Q: The target is a phosphopantetheine-binding protein from Cellulosilyticum: MEVRDRLREIVASVTETQQRNILDESLLKYDLIITSISFIKLITLIEDEFEIQVEDDDLDIEDDMSFNSLCLKIEEIIRRNQ

The starting nanobody, numbered sequentially along the chain: QVQLVESGGGLVQPGGSLRLSCVASGFTLGRYAMNWFRQAPGKEREFVAGVRVDGGNTFYADSVKGRFTVSRDDAKNTVYLQMNSLKPEDTGVYYCHRGPRGDVPDLWGQGTQVTVSS

Predicted complex (target, then binder):
């Protein structure tokens, strides 16, 4: 299963939405209604799923992070932990 | 009985310090990410600081970086939050939180009040 597909499953679970409604341009905060709580849960489940550690500076989310931006960040982290 | 119990809150003047403790019962901390959240009246509960599994990385909200330090002592099954240079904006109820793991849901403590006032 591709990394993006696995991420879509986790995001769907945390946001209680269907995977088909999570598009690359979907904004985590405004379209998927991710809160401070659900964001921490999301990162925790990602770390568990991919057996990676997300660094403090990786969590520096400005505004309106999209699903695509999340995927690119996590793919980057996976590559550097190879 | 699986639970988290926070302590160490209180009333403190601006610029002061407090150390919060969160004691876990009924499970062993070592396999879980542990977090502190806080909630001011009328606001959403917000992330403050966290420490990942078993001596992993620490994370901080921008508003507390350089002032707060989270740590864990797995031998005592306890998480700490050292809060320095406290500001009125730090006032709220502080909750200990055990992050989810696979199918195991997250867990919340009941909270401890921190009040920063002149």
């Amino acid at each position: 299963m591709e990394v993006r597909d696995r991420l879509r499953e986790i995001v769907a679970s945390v946001t209680e939405t269907q995977q088909r409604n999570i598009l690359d341009e979907s904004l985590l905060k405004y379209d998927l209604i991710i809160t401070s709580i659900s964001f921490i849960k999301l990162i925790t489940l990602i770390e568990d799923e991919f057996e990676i550690q997300v660094e403090d500076d990786d969590l520096d989310i400005e505004d309106d992070m999209s699903f695509n931006s999340l995927c690119l960040k996590i793919e980057e982290i996976i590559r550097r932990n190879q | 009985q699986v639970q988290l119990v926070e302590s160490g809150g209180g009333l403190v003047q601006p610029g002061g310090s407090l150390r919060l403790s969160c004691v876990a019962s009924g499970f062993t901390l070592g396999r879980y990410a542990m977090n502190w959240f806080r909630q001011a009246p009328g606001k959403e509960r917000e992330f403050v600081a966290g420490v990942r599994v078993d001596g992993g990385n620490t994370f901080y909200a921008d508003s507390v970086k350089g002032r707060f330090t989270v740590s864990r002592d797995d031998a005592k099954n306890t998480v700490y939050l050292q809060m320095n240079s406290l500001k009125p904006e730090d006032t709220g109820v502080y909750y200990c939180h055990r992050g989810p793991r696979g199918d195991v849901p997250d867990l919340w403590g009941q909270g401890t009040q921190v009040t920063v006032s002149s």

A: All structures and changes in binding described here are predicted, not measured.

Q: The first candidate carries F59Y and G99R. The binder's Phe59, in CDR2, rests against target Val54, Glu55 and Asp56, while Gly99, in CDR3, grazes target Thr44. Does the binder become less sticky?

A: Yes, far less, by prediction. No reliable pose emerges, so contacts cannot explain it. The starting design remains the current lead.

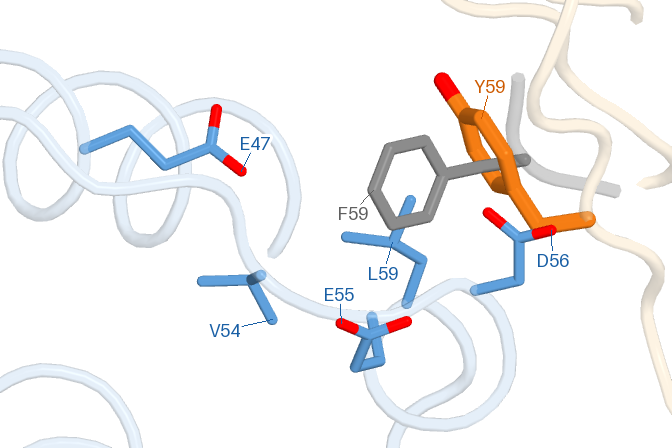
F59Y near target Val54, Glu55 and Asp56, with old side chains gray, new ones orange and target residues blue. In every panel, a dashed line is a polar contact in that particular model; only those that persist from model to model count as bonds in the text.

Q: Take G56S and D106L. Gly56 has no steady contact; Asp106, in CDR3, forms a salt bridge with target Lys41. What happens to binding?

A: Predicted binding falls sharply, with no dependable pose. Leucine cannot pair with lysine's charge, a plausible cost.

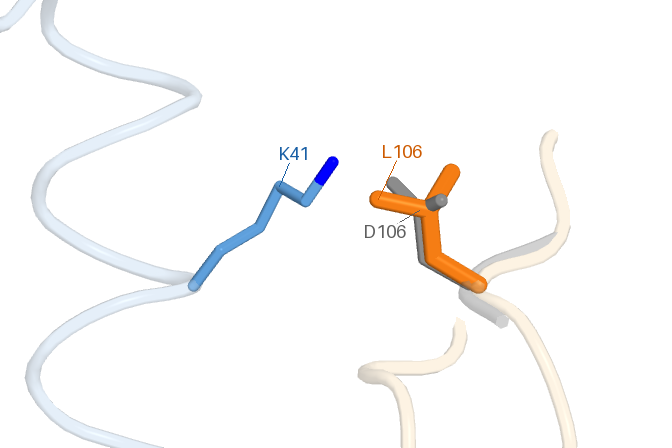
D106L beside target Lys41, overlaid on the earlier pose.

Q: How does G56S with R101N stack up against the current lead? Arg101, in CDR3, only brushes target Asp48.

A: Behind it, as modelled. Ser56 makes no steady contact, Asn101 still brushes Asp48, and binder Asp54 gains a hydrogen bond to target Gln53. Losing positive charge near Asp48 may hurt. Since a pose survives with Ser56, D106L looks the likelier cause of the previous collapse.

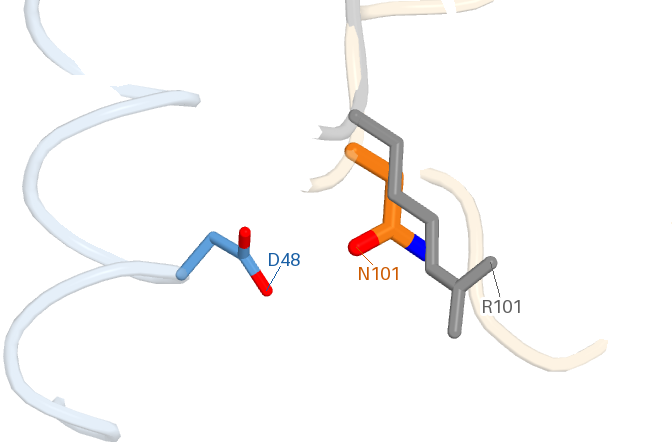
R101N beside target Asp48.

Q: Would T58K and F59V tighten or loosen the grip? Thr58 skims target Asp56, next to Phe59's patch.

A: Tighten it, the prediction says, making this the current lead. Lys58 only skims Asp56, while Val59 keeps target Val54 and Glu55 and trades Asp56 for Leu59. Binder Phe47 also reaches Leu59, and binder Arg52 gains target Thr44 and Gln53, though it loses its packing against Glu47 and binder Lys65 loses its salt bridge to Asp56. A compact hydrophobic side chain may let the surfaces settle closer, but neither mutation is isolated.

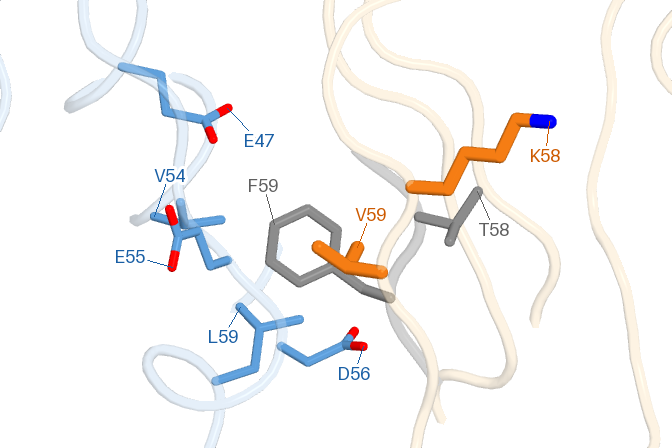
F59V and T58K near target Val54, Glu55, Asp56 and Leu59.

Q: With G99Y and D106P, is the binder less sticky? Gly99 lies by target Thr44, and Asp106 pairs with target Lys41.

A: Yes, much less in the model, which finds no convincing pose. Proline removes the charge and constrains the backbone, and tyrosine may not fit where glycine sat.

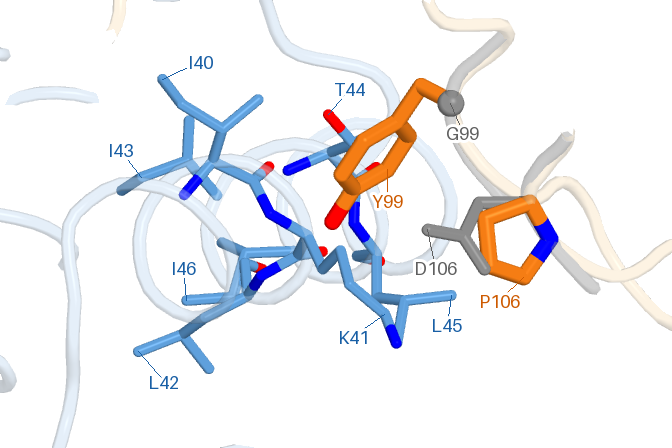
G99Y and D106P by target Lys41, Thr44 and Leu45, overlaid on the earlier pose.

Q: Suppose K58H and H97W go in. Lys58 lightly touches target Asp56, and His97, in CDR3, lightly touches target Lys41. What happens?

A: Predicted binding stays about level, so the current lead stands. Trp97 lies against target Ile40 and Lys41, and the binder's Lys65 regains its salt bridge. However, Val59 loses target Val54 and Asp106 stops packing against Lys41, so gains and losses may cancel.

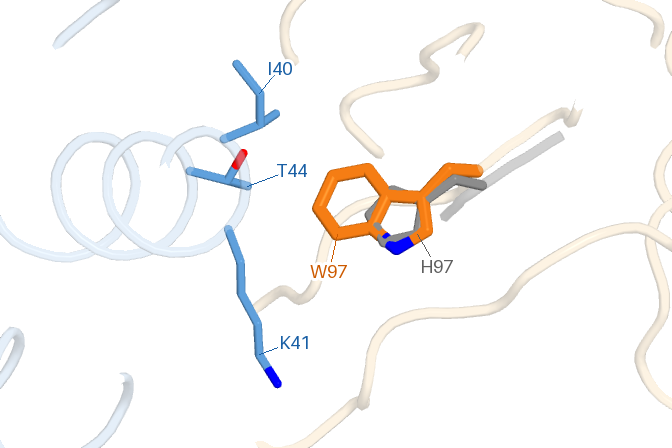
H97W near target Ile40, Lys41 and Thr44.

Q: How do V59H and P100L compare? Val59 meets target Val54, Glu55 and Leu59; Pro100, in CDR3, nestles against target Lys41, Thr44 and Leu45.

A: Far behind, by prediction, with no trustworthy pose. Histidine may be too polar for its patch, and leucine gives up proline's rigidity.

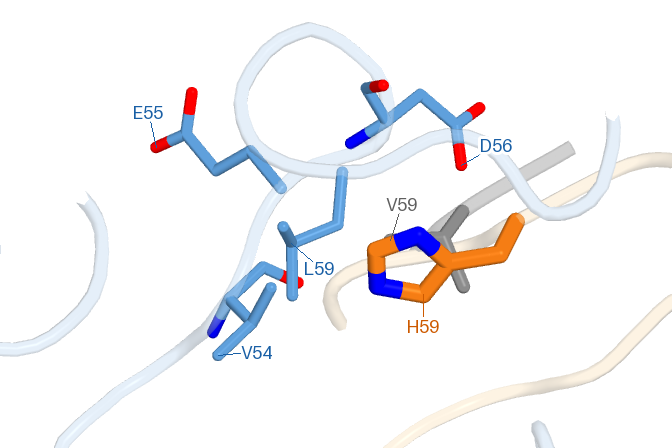
V59H near target Val54, Glu55, Asp56 and Leu59.

Q: Would N35V and R101H tighten or loosen the grip? Asn35, in CDR1, grazes target Ile40, and Arg101 grazes target Leu45 and Asp48.

A: They are expected to loosen it greatly, leaving no reliable pose. Such slight contacts do not explain so large a loss.

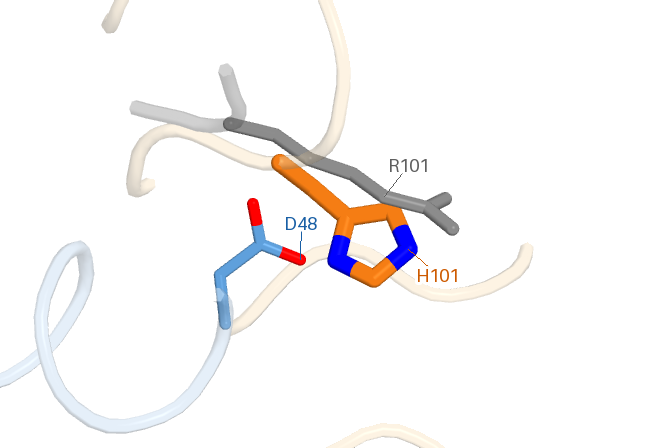
R101H beside target Asp48, overlaid on the earlier pose.

Q: Do K58H and V59I make it less sticky? Lys58 borders target Asp56, and Val59 covers target Val54, Glu55 and Leu59.

A: No, it is predicted to be stickier, and this becomes the current lead. Ile59 keeps the same partners, His58 only skims Asp56, and binder Lys65 again bridges to Asp56. That bridge returned with the earlier K58H too, so Lys58 may have disfavored it. Isoleucine's extra carbon may also fill the patch better.

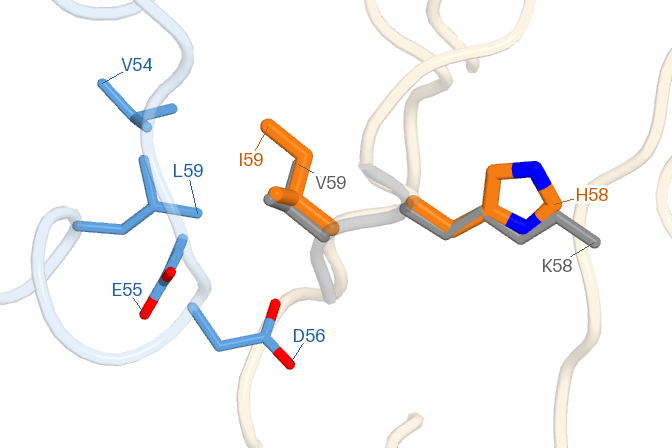
V59I and K58H near target Val54, Glu55, Asp56 and Leu59.

Q: What happens with I59N and R101H? Ile59 occupies that patch, and Arg101 lies at the edge of target Leu45 and Asp48.

A: Computed binding drops steeply. Asn59 hydrogen-bonds to target Asp56 and keeps Leu59, but leaves Val54 and Glu55; His101 just brushes Asp48. Binder Arg52 and Val53 lose target Gln53, and Arg52 loses Thr44. One new polar bond apparently cannot repay this.

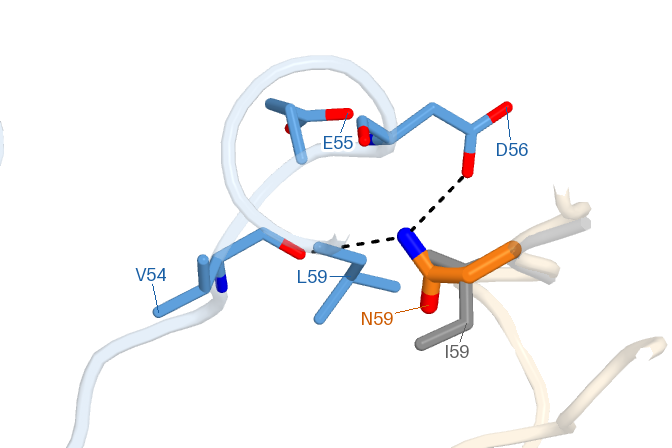
I59N near target Val54, Glu55, Asp56 and Leu59.

Q: How do N35P and P100A stack up? Asn35 is just within reach of target Ile40, and Pro100 sits against target Lys41, Thr44 and Leu45.

A: Far behind in the prediction, without a credible pose. Alanine offers the target's helix less surface, and proline could disturb the binder's strand at position 35.

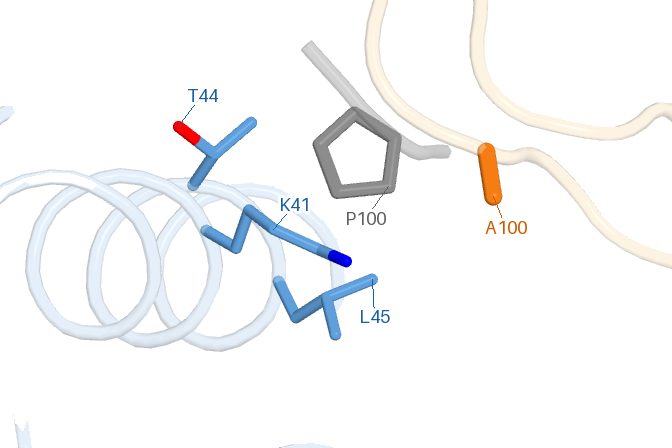
P100A near target Lys41, Thr44 and Leu45, overlaid on the earlier pose.

Q: Would I59P and G102Q tighten or loosen things? Ile59 holds its usual patch, and the backbone of Gly102, in CDR3, hydrogen-bonds to target Asp48.

A: Loosen them, as modelled. Gln102 keeps the backbone bond, but Pro59 merely grazes target Asp56. Binder Val53 and Asn57 lose their bonds to target Gln53, and Arg52 its bond to Thr44, which suggests proline unsettles CDR2.

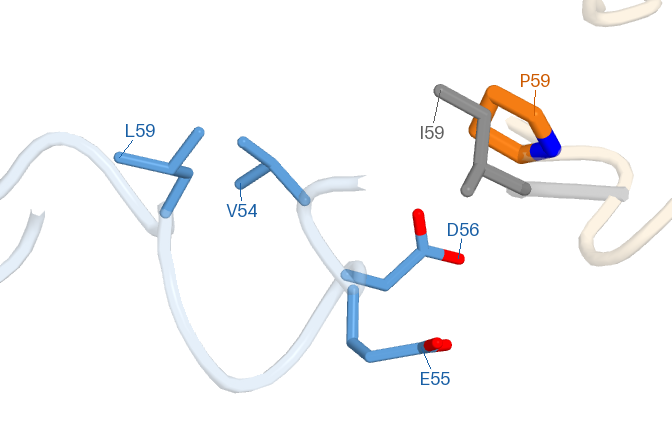
I59P near target Val54, Glu55, Asp56 and Leu59.

Q: Is the binder less sticky with N57L and R101Y? Asn57, in CDR2, hydrogen-bonds to target Gln53 and the backbone of Val54; Arg101 brushes target Leu45 and Asp48.

A: Yes, far less, by prediction. Leu57 leans on target Glu55 and Tyr101 on Asp48, but Asn57's bonds vanish, as do backbone bonds from binder Val53 and Tyr60. Added packing seems a poor substitute for this network.

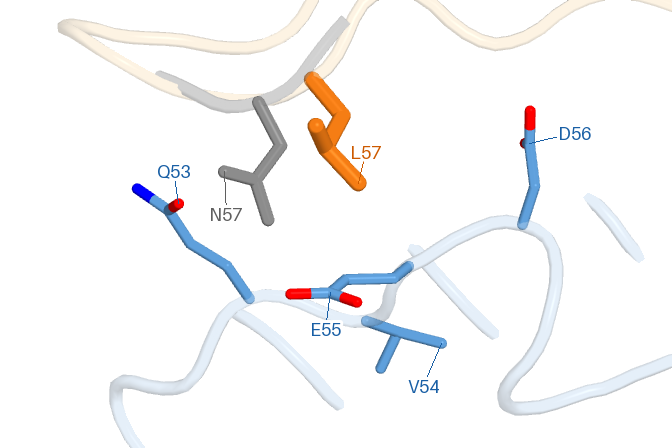
N57L near target Gln53, Val54, Glu55 and Asp56.

Q: What do I59L and P100G do to binding? Ile59 contacts target Val54, Glu55 and Leu59, and Pro100 target Lys41, Thr44 and Leu45.

A: Predicted binding decreases greatly. Both new residues touch the target only faintly, Gly102 loses its bond to target Asp48, and binder Asp62 approaches the like-charged target Glu62. Glycine probably slackens CDR3, and leucine's different branching may fit less well.

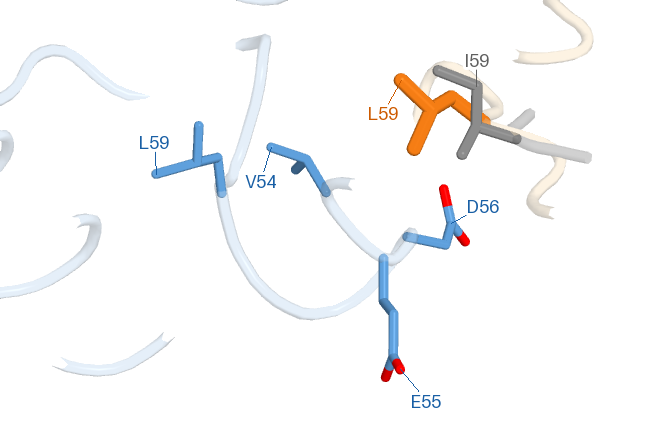
I59L near target Val54, Glu55, Asp56 and Leu59.

Q: Where do N57K and I59Y stand against the current lead? Asn57 bonds to target Gln53 and Val54, beside Ile59's patch.

A: Far behind, in the model. Lys57 forms a salt bridge with target Glu55 but gives up Asn57's bonds, while Tyr59 shifts to target Asp56 and Leu59. Binder Arg52 and Val53 also lose hydrogen bonds, so the longer side chains may displace CDR2.

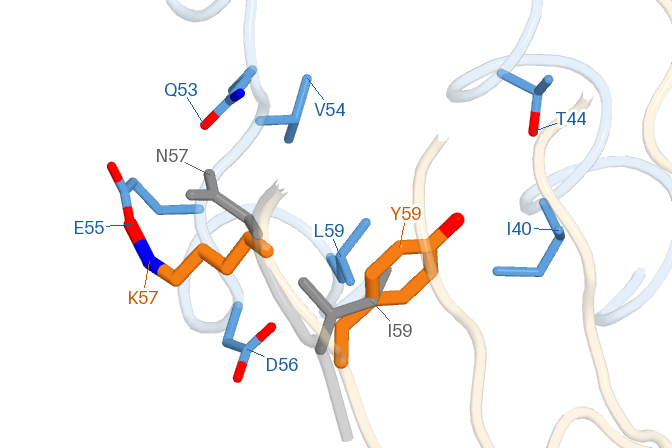
I59Y and N57K near target Gln53, Val54, Glu55, Asp56 and Leu59.

Q: Would N57Y and G102V tighten or loosen the grip? Asn57 bonds to target Gln53 and Val54, and Gly102 to target Asp48.

A: The prediction is looser. Val102 preserves the backbone bond. Tyr57 lies against target Gln53 and Glu55 and bonds to the backbone of Asp56, yet binder Arg52 and Val53 lose Gln53. Again, the original network seems hard to replace.

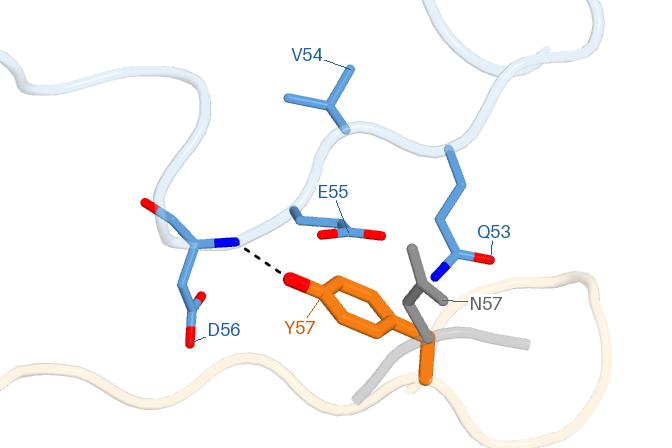
N57Y near target Gln53, Val54, Glu55 and Asp56.

Q: Do R52K and I59N reduce stickiness? Arg52, in CDR2, bonds to target Thr44, pairs with Glu47 and touches Gln53; Ile59 covers target Val54, Glu55 and Leu59.

A: Yes, greatly, as computed. Lys52 keeps Glu47 and Gln53 but trades Thr44 for the backbone of Val54, while Asn59 moves to target Asp56. Both I59N candidates fare badly, so lysine's share is unclear.

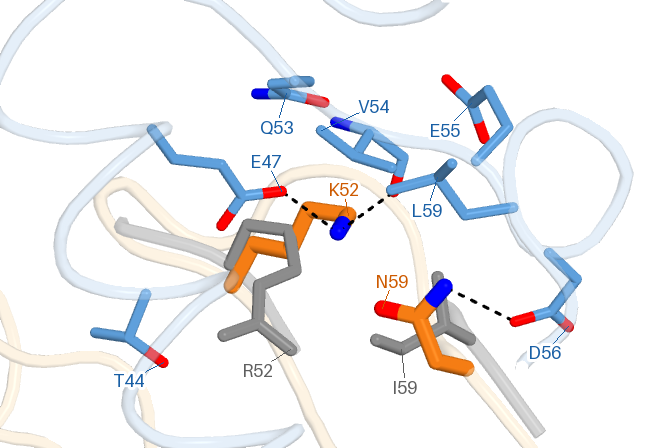
R52K and I59N near target Thr44, Glu47, Val54 and Asp56.

Q: What happens with N35F and I59T? Asn35 grazes target Ile40, and Ile59 meets target Val54, Glu55 and Leu59.

A: Predicted binding falls a long way. Phe35 presses against Ile40, but Thr59 leaves Val54 and Glu55, touching target Asp56 and Leu59. Binder Arg52 loses Thr44, and Asn57 its bond to Val54. Threonine branches like valine, so its polarity may be the problem, though Phe35 could contribute.

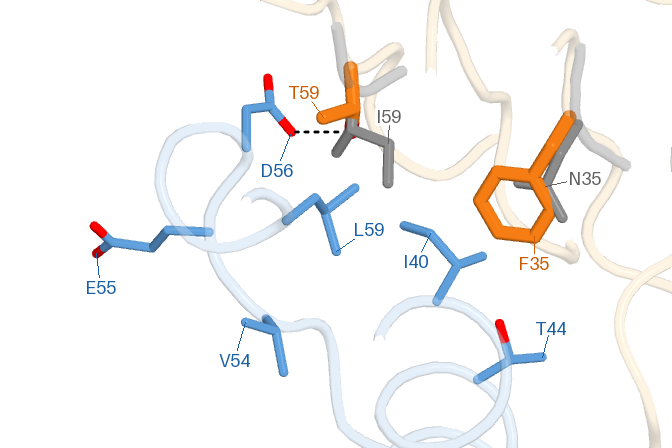
I59T and N35F near target Ile40, Val54, Asp56 and Leu59.

Q: Which design comes out best overall?

A: The one carrying T58H and F59I relative to the start, with better predicted binding and a confidently modelled interface: QVQLVESGGGLVQPGGSLRLSCVASGFTLGRYAMNWFRQAPGKEREFVAGVRVDGGNHIYADSVKGRFTVSRDDAKNTVYLQMNSLKPEDTGVYYCHRGPRGDVPDLWGQGTQVTVSS

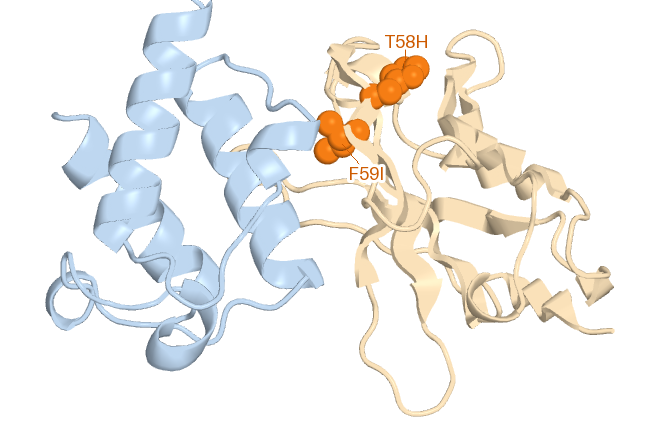
The final complex, target pale blue and binder pale orange, with changed side chains as orange spheres.

Q: What does this target want from a binder?

A: The predictions favor a compact, hydrophobic, beta-branched residue at binder position 59, isoleucine or valine, against target Val54, Glu55 and Leu59. Around it, they favor Arg52 reaching target Thr44 and Glu47, Asn57 bonding to Gln53 and Val54, and His58, which leaves Lys65 paired with Asp56.

In CDR3, they favor rigid Pro100 against the target's helix, acidic Asp106 opposite Lys41, and the backbone bond from position 102 to Asp48. The binder's framework residues Phe37, Arg45, Phe47 and Trp108, never varied here, cover target Ile37 and Ile40.

They disfavor polar residues, proline or leucine at 59, bulk at 57 and 99, and replacing Asn35, Pro100, Arg101 or Asp106. Mutations come in pairs throughout, so each preference is an inference, but new contacts repeatedly fail to pay off when CDR2's hydrogen bonds are lost.